The target was an SMI1/KNR4 family protein from Commensalibacter communis, possibly a single domain of it. The site combined an acidic stretch (Asp66, Asp76, Glu84, Glu88), a strand-and-loop segment from Leu102 to Tyr106, and a hydrophobic patch at Tyr151 and Ile156. The binder was an antibody Fv, numbered sequentially along each chain.

Target: MDEQDFIQKLEQYSALLTQHNAEVIGCTKEQIRELEAFHKIQLPTFYKIYLRYFGVTAGTLFLGSDAYYDCLIGSDNITQGFIELLHENNITPPDHLFAILLHQGYAGEFFITKPYMDDPIIYNYCEGRNIQEDSLFSKNILRLFQEHIDYWKKGIIKAL

Starting Fv: VH: QVQLKESGPDLVQPSQTLSLTCTVSGFSFTGRADHWVRQPPGKGLEWVGTLYYNGKTVYNSALKSRLSISRDTSKNQVFLKLSSLETEDTAMYYCTRGKGRGGSSGPMGYWGQGTSVTVSS VL: DIQMTQTTSSLSASLGDRVTFSCRASQDIINFLNWYQQKPDGTVKLLIFYASNLLSGVPSRFSGSGSGTDYSLTIANLEQEDFATYFCQQSFSSVSTFGSGTKLEIK

This is the structural model for those sequences.
């Protein structure tokens, strides 16, 4: 998926959320720079684009999980929480791990940071299992958006 | 090596305010949700409320008007205040902490031993 | 609020038996269902999270199953330390709720 197609998908989802009165706030460029400086990394281009749309809040997206900017930075960030989860389960965390989501303290998703990445491979872990390779971030995040919409349509989640 | 320990008065009078402290140790990572759970004599567990790592709270609707949960991060302490006590507030009170990094009301991975509170005139 | 129903208040069983505990939610909680053990001394421990995942260190004779609104905890080959009270709890909502518990007593 090229960058322009990805942006179009993000805009469609943002429009859907705001049409249903969800609060949608992206990260500023300054927030992303602070995030990179704090972790001493260069974030992937597609993840930074995603953060510009949904990085601060996006309605009930990720209900029950930690994925937004205030969870990504600071001494209590979810990358550290995910590293602790792996250590508690006798798994050596991969070098350069960056957690994008931590669900209720027992499951999460991450990528391995490298300079000049575009669309990283996502890995997932759930306690009691091994780390598994999933898909590219662009496909992973769009699947999560669709899952959010599906739960709302089924009435499991009352609002977007 | 994790420990949660509840402390406070074991006997209080109706109409007074219950004040409990949970002292937490053994965590290298402090960004967790903390909960209070109580158990009246001979009854089941009742969730009292949750304090998220960012200071947000969610309370049991039946207790919400009388309840305050707060934290002193410098001392690793979580507090419960329950005002306008009734005899029905007699229970074992537990503090609990989420399994991992906890911005949510996930599974309660760590439990204190509990502290007994009797509300009696 | 989501109600969690454990209809059976107590079960009796012998060492070596297999027992199953039931828990029903008032709505679909998409497997955000946890199980806890409370020993007679009041000690509470998490056993199972996300309906079927055993917490590290929990014996493999414990298992969880279910989906939607209906969930179960099973203990195979009962041992002396398993005689306790078992609670389900939903973590789908920010307003957490427990079932009323099922006490497992020795026959």
């Amino acid at each position: 998926m090229d960058e322009q197609d990805f942006i179009q998908k993000l805009e469609q989802y943002s429009a859907l959320l705001t049409q249903h009165n969800a609060e949608v706030i992206g990260c500023t460029k300054e927030q992303i720079r602070e995030l990179e400086a704090f972790h001493k990394i260069q974030l992937p281009t597609f993840y930074k684009i995603y953060l510009r749309y949904f990085g601060v809040t996006a309605g009930t997206l990720f209900l029950g999980s930690d994925a937004y900017y205030d969870c990504l930075i600071g001494s209590d960030n979810i990358t550290q929480g995910f590293i602790e989860l792996l250590h508690e389960n006798n798994i050596t965390p991969p070098d350069h791990l960056f957690a994008i989501l931590l669900h209720q303290g027992y499951a999460g998703e991450f990528f391995i940071t490298k300079p000049y990445m575009d669309d990283p491979i996502i890995y997932n872990y759930c306690e009691g299992r091994n780390i598994q390779e999933d898909s590219l971030f662009s496909k992973n995040i769009l699947r999560l958006f669709q899952e959010h919409i599906d739960y709302w349509k089924k009435g499991i989640i009352k609002a977007l | 090596q994790v420990q949660l320990k509840e402390s406070g008065p074991d006997l209080v009078q109706p109409s007074q305010t219950l004040s409990l402290t949970c002292t937490v140790s053994g965590f290298s990572f402090t960004g967790r949700a903390d909960h209070w759970v109580r158990q009246p004599p001979g009854k089941g567990l009742e969730w009292v409320g949750t304090l998220y790592y960012n200071g947000k709270t969610v309370y049991n609707s039946a207790l919400k008007s009388r309840l305050s949960i707060s934290r002193d991060t410098s001392k690793n302490q979580v507090f419960l205040k329950l005002s306008s006590l009734e005899t029905e507030d007699t229970a074992m009170y537990y503090c609990t902490r989420g399994k991992g990094r906890g911005g949510s009301s996930g599974p309660m991975g760590y439990w204190g031993q509990g502290t007994s509170v009797t509300v009696s005139s | 609020d989501i109600q969690m129903t454990q209809t059976t208040s107590s079960l009796s069983a012998s060492l070596g038996d297999r027992v199953t505990f039931s828990c029903r939610a008032s709505q679909d909680i998409i497997n955000f269902l946890n199980w806890y053990q409370q020993k007679p001394d009041g000690t509470v421990k998490l056993l199972i999270f996300y309906a079927s995942n055993l917490l590290s260190g929990v014996p493999s004779r414990f298992s969880g199953s279910g989906s939607g609104t209906d969930y179960s905890l099973t203990i195979a080959n009962l041992e002396q330390e398993d005689f306790a009270t078992y609670f389900c709890q939903q973590s789908f909502s920010s307003v957490s709720t427990f079932g009323s518990g099922t006490k497992l007593e020795i026959k």

Every structure and binding outcome here was computed, not measured. Each round was compared with the parent, the best design up to that point.

## Round 1: Heavy-chain 101

Heavy-chain Arg101→Gly was built from the starting design and was predicted to bind neither more strongly nor more weakly, so the parent stayed. In CDR-H3, the arginine had lain against target Cys71, Asp76, Asn77, Ile78 and Leu102 and hydrogen-bonded to the Asp76 backbone. Glycine only grazed Asp66 and Leu102, suggesting that arginine's extensive contacts brought little net benefit.

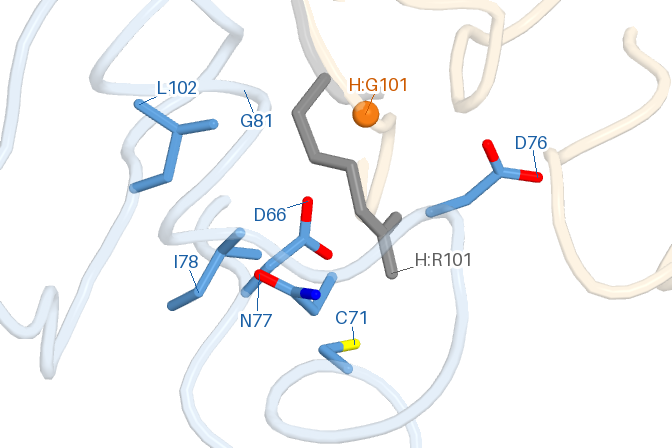
Heavy-chain Arg101→Gly near target Asp76, Ile78 and Leu102, with the old side chain gray, the new one orange and target residues blue. Throughout, dashed lines are the polar contacts of just the one model drawn; a bond that most other predictions lack is treated as absent in the text.

## Round 2: CDR-H1 and CDR-L3

In silico, heavy-chain Phe29→Met/light-chain Phe92→Tyr looked like a large downgrade and was dropped. The parent's Phe29 rested against target Asp76, Gln80, Gly81 and Glu84, and its Phe92 against Ile156. The variant could not be docked reliably, so neither the lost ring nor the added hydroxyl could be singled out.

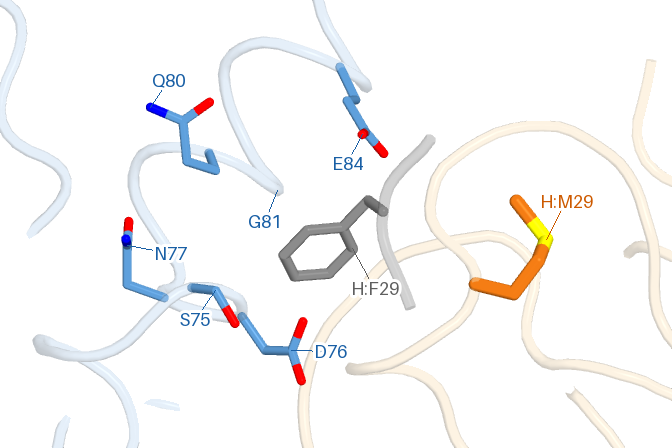
Heavy-chain Phe29→Met, laid onto the parent's pose, near target Asp76, Gln80, Gly81 and Glu84.

## Round 3: Light-chain 91

Light-chain Ser91→Thr showed better predicted binding and became the parent. Both residues hydrogen-bonded to target Gln104 through backbone and side chain, while heavy-chain Ser28 lost its bond to target Glu84. These contacts did not explain the gain, though threonine's branching may have steadied the hydroxyl in CDR-L3.

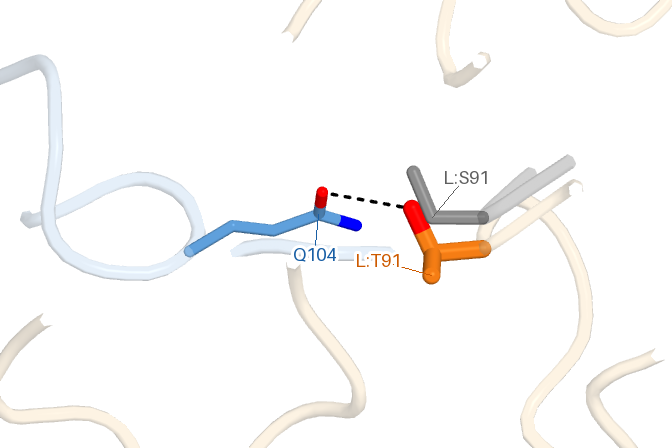
Light-chain Ser91→Thr beside target Gln104.

## Round 4: Light-chain 50

The light-chain Tyr50→Val variant was predicted to be much the weaker binder and was set aside. Valine still touched target Tyr106 from CDR-L2, but probably could not replace the broad face of an aromatic ring. Heavy-chain Ser105 also lost its backbone hydrogen bond to target Gln104.

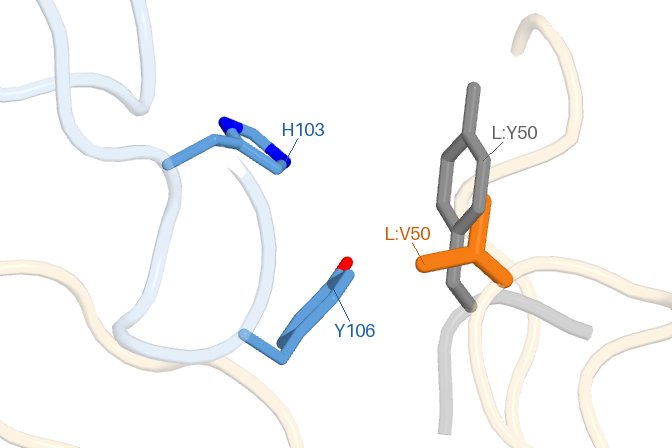
Light-chain Tyr50→Val near target His103 and Tyr106.

## Round 5: Position 30 in both chains

Heavy-chain Thr30→Leu/light-chain Ile30→Phe was computed to be a large downgrade, leaving the parent in place. Leucine, like threonine, only brushed target Asp76. Phenylalanine kept isoleucine's contacts with target Tyr151 and Ile156, but neighbouring light-chain Asp28 lost touch with Ile156. The ring may have crowded this patch, although its effect was not isolated.

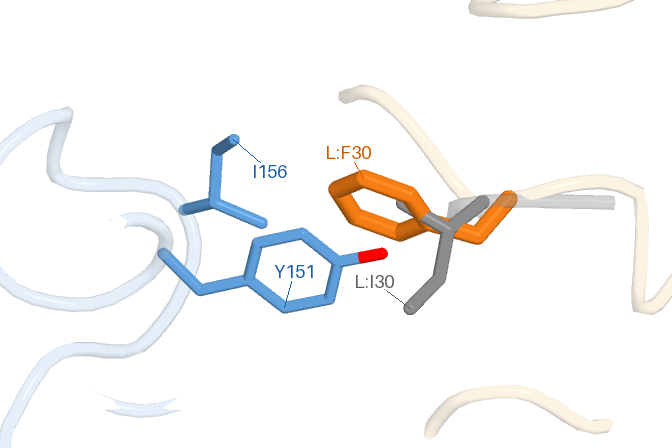
Light-chain Ile30→Phe beside target Tyr151 and Ile156.

## Round 6: CDR-H3 and CDR-L1

Heavy-chain Pro107→Ala/light-chain Ile30→Val showed far poorer predicted binding and was not kept. Proline had sat against target Tyr106, and isoleucine against Tyr151 and Ile156. Both mutations trimmed nonpolar surface, and alanine would also loosen the backbone, but no trustworthy complex emerged to show which mattered.

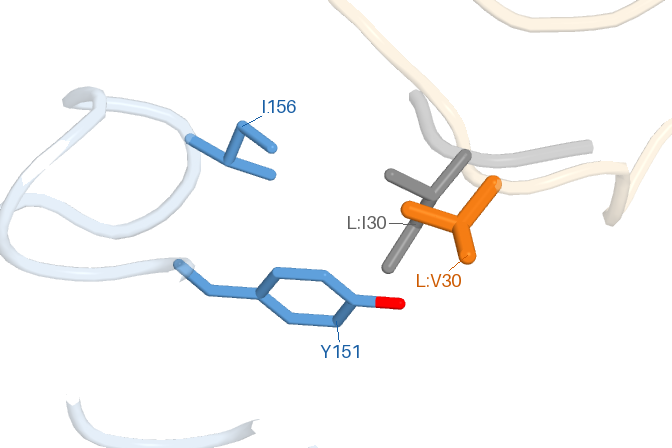
Light-chain Ile30→Val near target Tyr151 and Ile156.

## Round 7: Heavy-chain 102

Heavy-chain Gly102→Arg was predicted to bind more weakly than the parent and was discarded. Glycine had hardly reached target Asp66, whereas arginine formed a salt bridge with it, contacted Cys71 and hydrogen-bonded to the Asp76 backbone. However, heavy-chain Gly103 lost its backbone bond to Asp66. Accommodating the long side chain may have cost more than the charge pair returned.

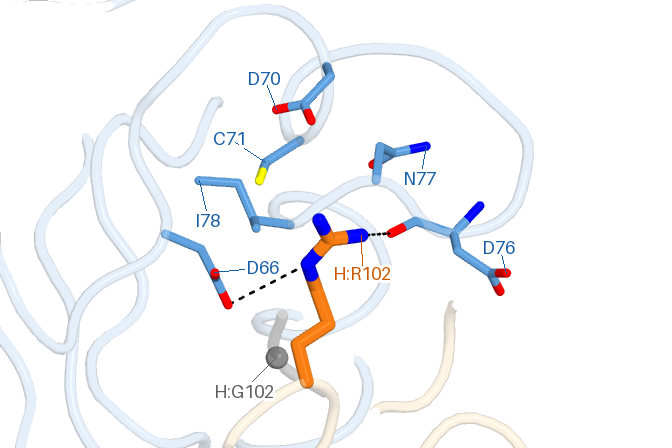
Heavy-chain Gly102→Arg among target Asp66, Cys71 and Asp76.

## Round 8: CDR-H1 and CDR-L1

Heavy-chain Gly31→Tyr/light-chain Gln27→Trp looked like a downgrade in silico, and the parent stood. Tryptophan improved on glutamine's glancing contact, bonding to the target Ile156 backbone and leaning on Lys158. Tyrosine touched target Asp76 but lacked glycine's backbone hydrogen bond to it, and the bond from heavy-chain Ser105 to target Gln104 also went. The added bulk apparently did not repay these losses.

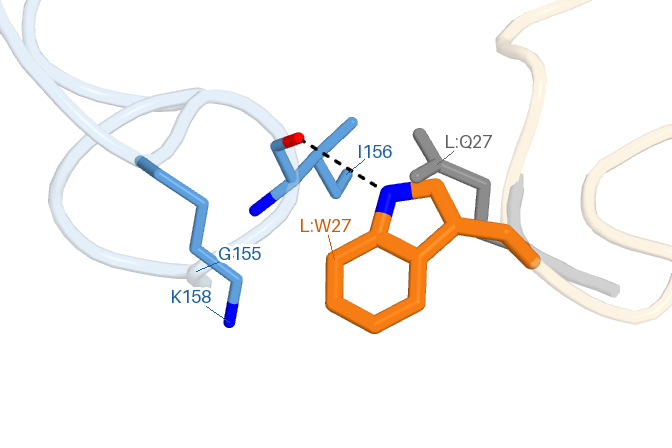
Light-chain Gln27→Trp near target Ile156 and Lys158.

## Round 9: Heavy-chain 103 and 104

Heavy-chain Gly103→Pro/Ser104→Arg showed much poorer modelled binding and was dropped. Proline touched target Asp66 and Cys71 but, having no amide hydrogen, could not keep glycine's bond to Asp66. Arginine retained a backbone bond to Asp66 while losing serine's bond to the target Gly64 backbone. Heavy-chain Ser105 again let go of target Gln104, so the pair seemed to disrupt the polar network at the loop tip.

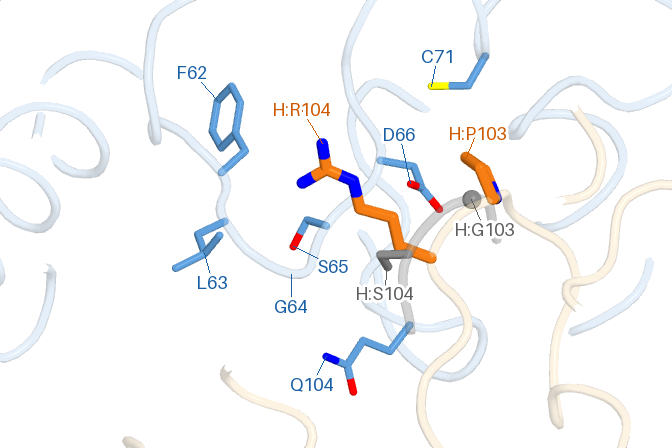
Heavy-chain Gly103→Pro/Ser104→Arg near target Gly64, Asp66, Cys71 and Gln104.

## Round 10: Heavy-chain 102 and 105

The heavy-chain Gly102→Asn/Ser105→Asp variant was predicted to be far weaker and was not carried forward. In the parent, Gly102 skimmed target Asp66 and the Ser105 backbone bonded to target Gln104. The variant's placement was too uncertain to interpret, though an added carboxylate could be unwelcome at this acidic site.

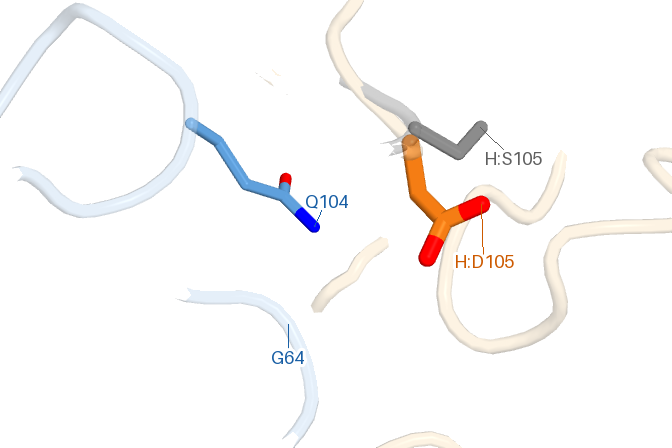
Heavy-chain Ser105→Asp near target Gly64 and Gln104.

## Round 11: Heavy-chain 102 and light-chain 91

Heavy-chain Gly102→Tyr/light-chain Thr91→Gly came out of the calculation as a large downgrade and was set aside. Tyrosine pressed against target Asp66, and heavy-chain Gly103 lost its bond there, as in round 7. Glycine gave up threonine's hydrogen bonds to target Gln104, and heavy-chain Ser105 lost its own. A new salt bridge from heavy-chain Lys99 to target Glu88 evidently did not compensate.

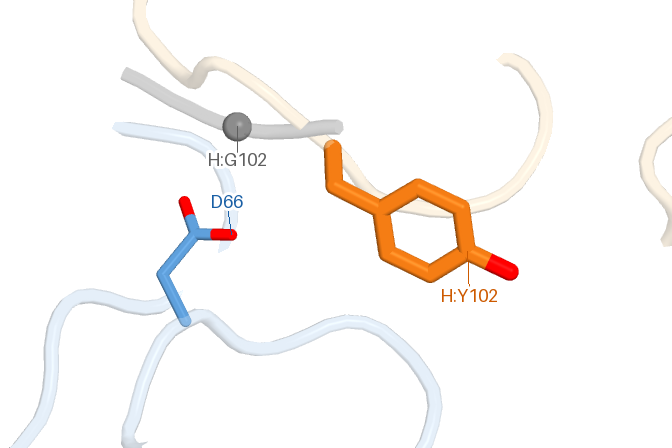
Heavy-chain Gly102→Tyr beside target Asp66, with the parent laid onto the variant's pose.

## Round 12: Heavy-chain 101 and light-chain 91

Heavy-chain Arg101→Glu/light-chain Thr91→Val showed far poorer predicted binding, so the parent remained. No dependable binding mode was found. Glutamate reversed the charge of a residue that had lain against target Asp76, while valine kept threonine's shape without the hydroxyl that bonded to target Gln104. Either could have been responsible.

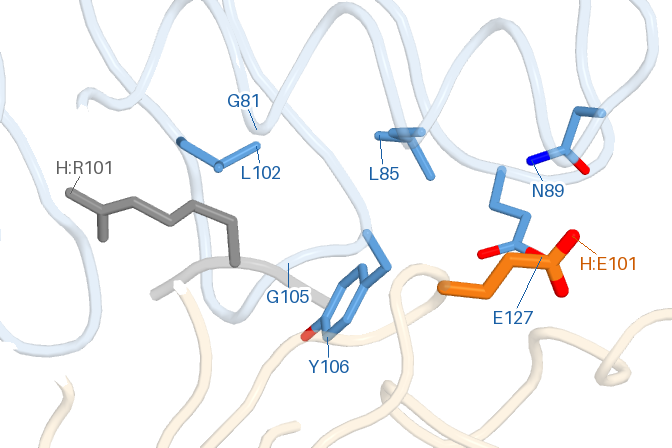
Heavy-chain Arg101→Glu, laid onto the parent's pose, near target Gly81, Leu102, Gly105 and Tyr106.

## Round 13: Heavy-chain 32 and 100

Heavy-chain Arg32→Asn/Gly100→Ile was predicted to be a much weaker binder and was discarded. Arginine had formed salt bridges with target Glu84 and Glu88, whereas the short, neutral asparagine made no lasting contact. Isoleucine reached target Gly81, Leu85 and Gly105, where glycine had only skimmed Gly105, and heavy-chain Lys99 picked up Glu88. Losing arginine's charge pairs was a plausible cause, though it was not tested alone.

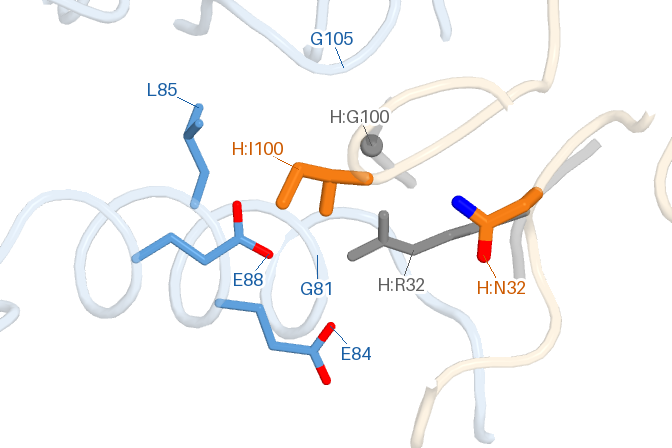
Heavy-chain Arg32→Asn/Gly100→Ile near target Gly81, Glu84, Leu85, Glu88 and Gly105.

## Round 14: Heavy-chain 107 and light-chain 30

In silico, heavy-chain Pro107→Thr/light-chain Ile30→Leu looked like a large downgrade and was dropped. As in round 6, altering the proline against target Tyr106 together with the isoleucine against Tyr151 and Ile156 left no credible complex. Leucine preserved isoleucine's size, which cast suspicion on the proline mutation, but the altered branching could also have mattered.

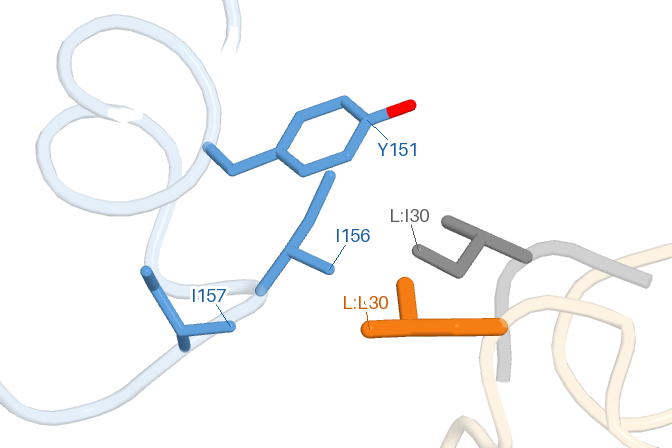
Light-chain Ile30→Leu near target Tyr151, Ile156 and Ile157.

## Round 15: Heavy-chain 101 and 104

Heavy-chain Arg101→His/Ser104→Thr showed better predicted binding and became the parent. Histidine kept arginine's bond to the target Asp76 backbone and its contact with Leu102, and added a bond to Asp66 and contact with Ile78. Threonine lay against target Gly64 and Ser65, without serine's hydrogen bonds to Gly64 and Asp66. Elsewhere, heavy-chain Ser28 and Tyr110 bonded to target Glu84 and Glu88, respectively. A compact polar ring may have suited the pocket, but the credit belonged to the pair.

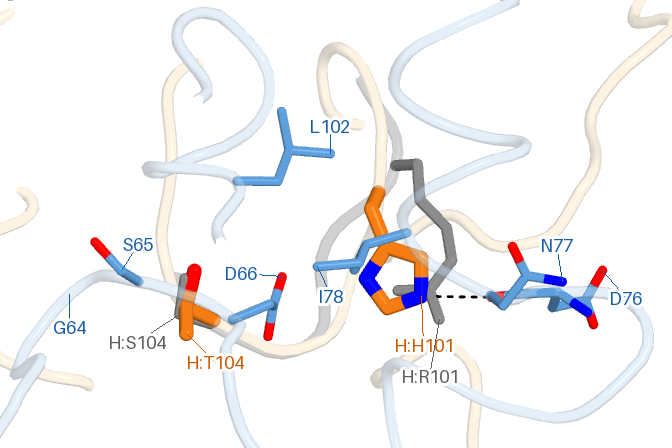
Heavy-chain Arg101→His/Ser104→Thr among target Gly64, Ser65, Asp66, Asp76, Ile78 and Leu102.

## Round 16: CDR-H2 and CDR-L1

The heavy-chain Tyr53→Asp/light-chain Ile30→Val variant was predicted to be weaker than the new parent and was not kept. Tyrosine had bonded to the target Asp70 backbone and rested against Asp76, while aspartate, perhaps repelled by these acids, made no persistent contact. Valine held target Tyr151 but no longer reached Ile156. The bonds to target Asp66, Glu84 and Glu88 gained in round 15 also disappeared.

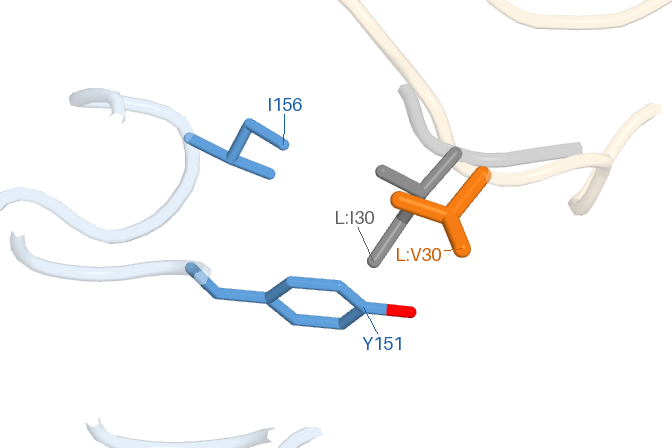
Light-chain Ile30→Val beside target Tyr151 and Ile156.

## Round 17: Heavy-chain 98 and 102

Heavy-chain Gly98→Asn/Gly102→Ser was computed to be an upgrade and was carried forward. Neither glycine had consistently touched the target, nor did asparagine, but serine met target Gln104. In CDR-H1, Thr30 and Gly31 gained hydrogen bonds to target Glu84 and Asp76, respectively, while Ser28 lost its bond and Phe29 some of its contacts. Replacing the glycines may have steadied CDR-H3, though their contributions could not be separated.

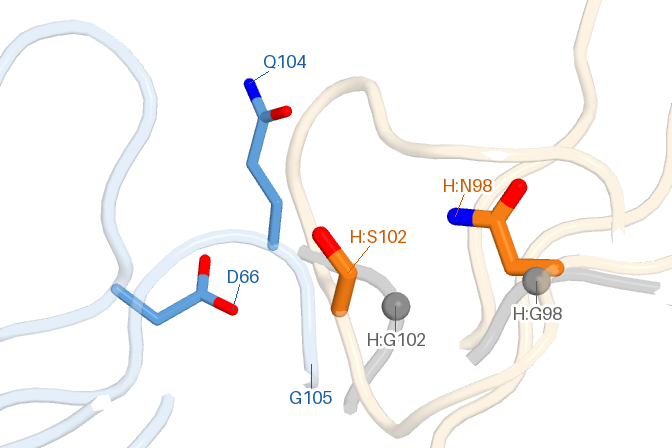
Heavy-chain Gly98→Asn/Gly102→Ser with target Asp66, Gln104 and Gly105.

## The resulting design

The round 17 variant was the best overall, with a confidently modelled interface and far better predicted binding than the start. It carried heavy-chain Gly98→Asn/Arg101→His/Gly102→Ser/Ser104→Thr and light-chain Ser91→Thr.

Final Fv: VH: QVQLKESGPDLVQPSQTLSLTCTVSGFSFTGRADHWVRQPPGKGLEWVGTLYYNGKTVYNSALKSRLSISRDTSKNQVFLKLSSLETEDTAMYYCTRNKGHSGTSGPMGYWGQGTSVTVSS VL: DIQMTQTTSSLSASLGDRVTFSCRASQDIINFLNWYQQKPDGTVKLLIFYASNLLSGVPSRFSGSGSGTDYSLTIANLEQEDFATYFCQQTFSSVSTFGSGTKLEIK

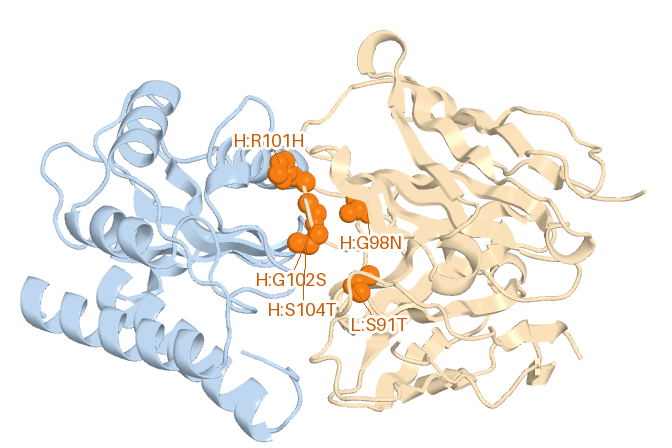
The whole final complex, with the target pale blue, the binder pale orange and the side chains that differ from the start as orange spheres.

## What this target wanted

The predictions favored threonine at light-chain 91, hydrogen-bonded to target Gln104, and tyrosine at light-chain 50, against target Tyr106. These were the clearest preferences, since each rested on a single mutation.

Paired mutations gave less certain support for keeping heavy-chain Pro107 against target Tyr106, light-chain Ile30 and Phe92 on the patch around Ile156, and heavy-chain Phe29 and Tyr53 by Glu84 and Asp76. Positive charge appeared useful where heavy-chain Arg32 met target Glu84 and Glu88, and Lys99, never mutated, paired with Glu127.

At the CDR-H3 tip, the models favored compact polar residues, namely His101, Ser102 and Thr104, with Gly103 free to bond to target Asp66. They argued against bulk at heavy-chain 102, proline at 103 and new carboxylates facing the acidic site, although the last two were only tested alongside other mutations. Extra contacts, even a salt bridge, generally did not improve predicted binding when they came at the expense of the backbone hydrogen bonds to target Asp66 and Gln104.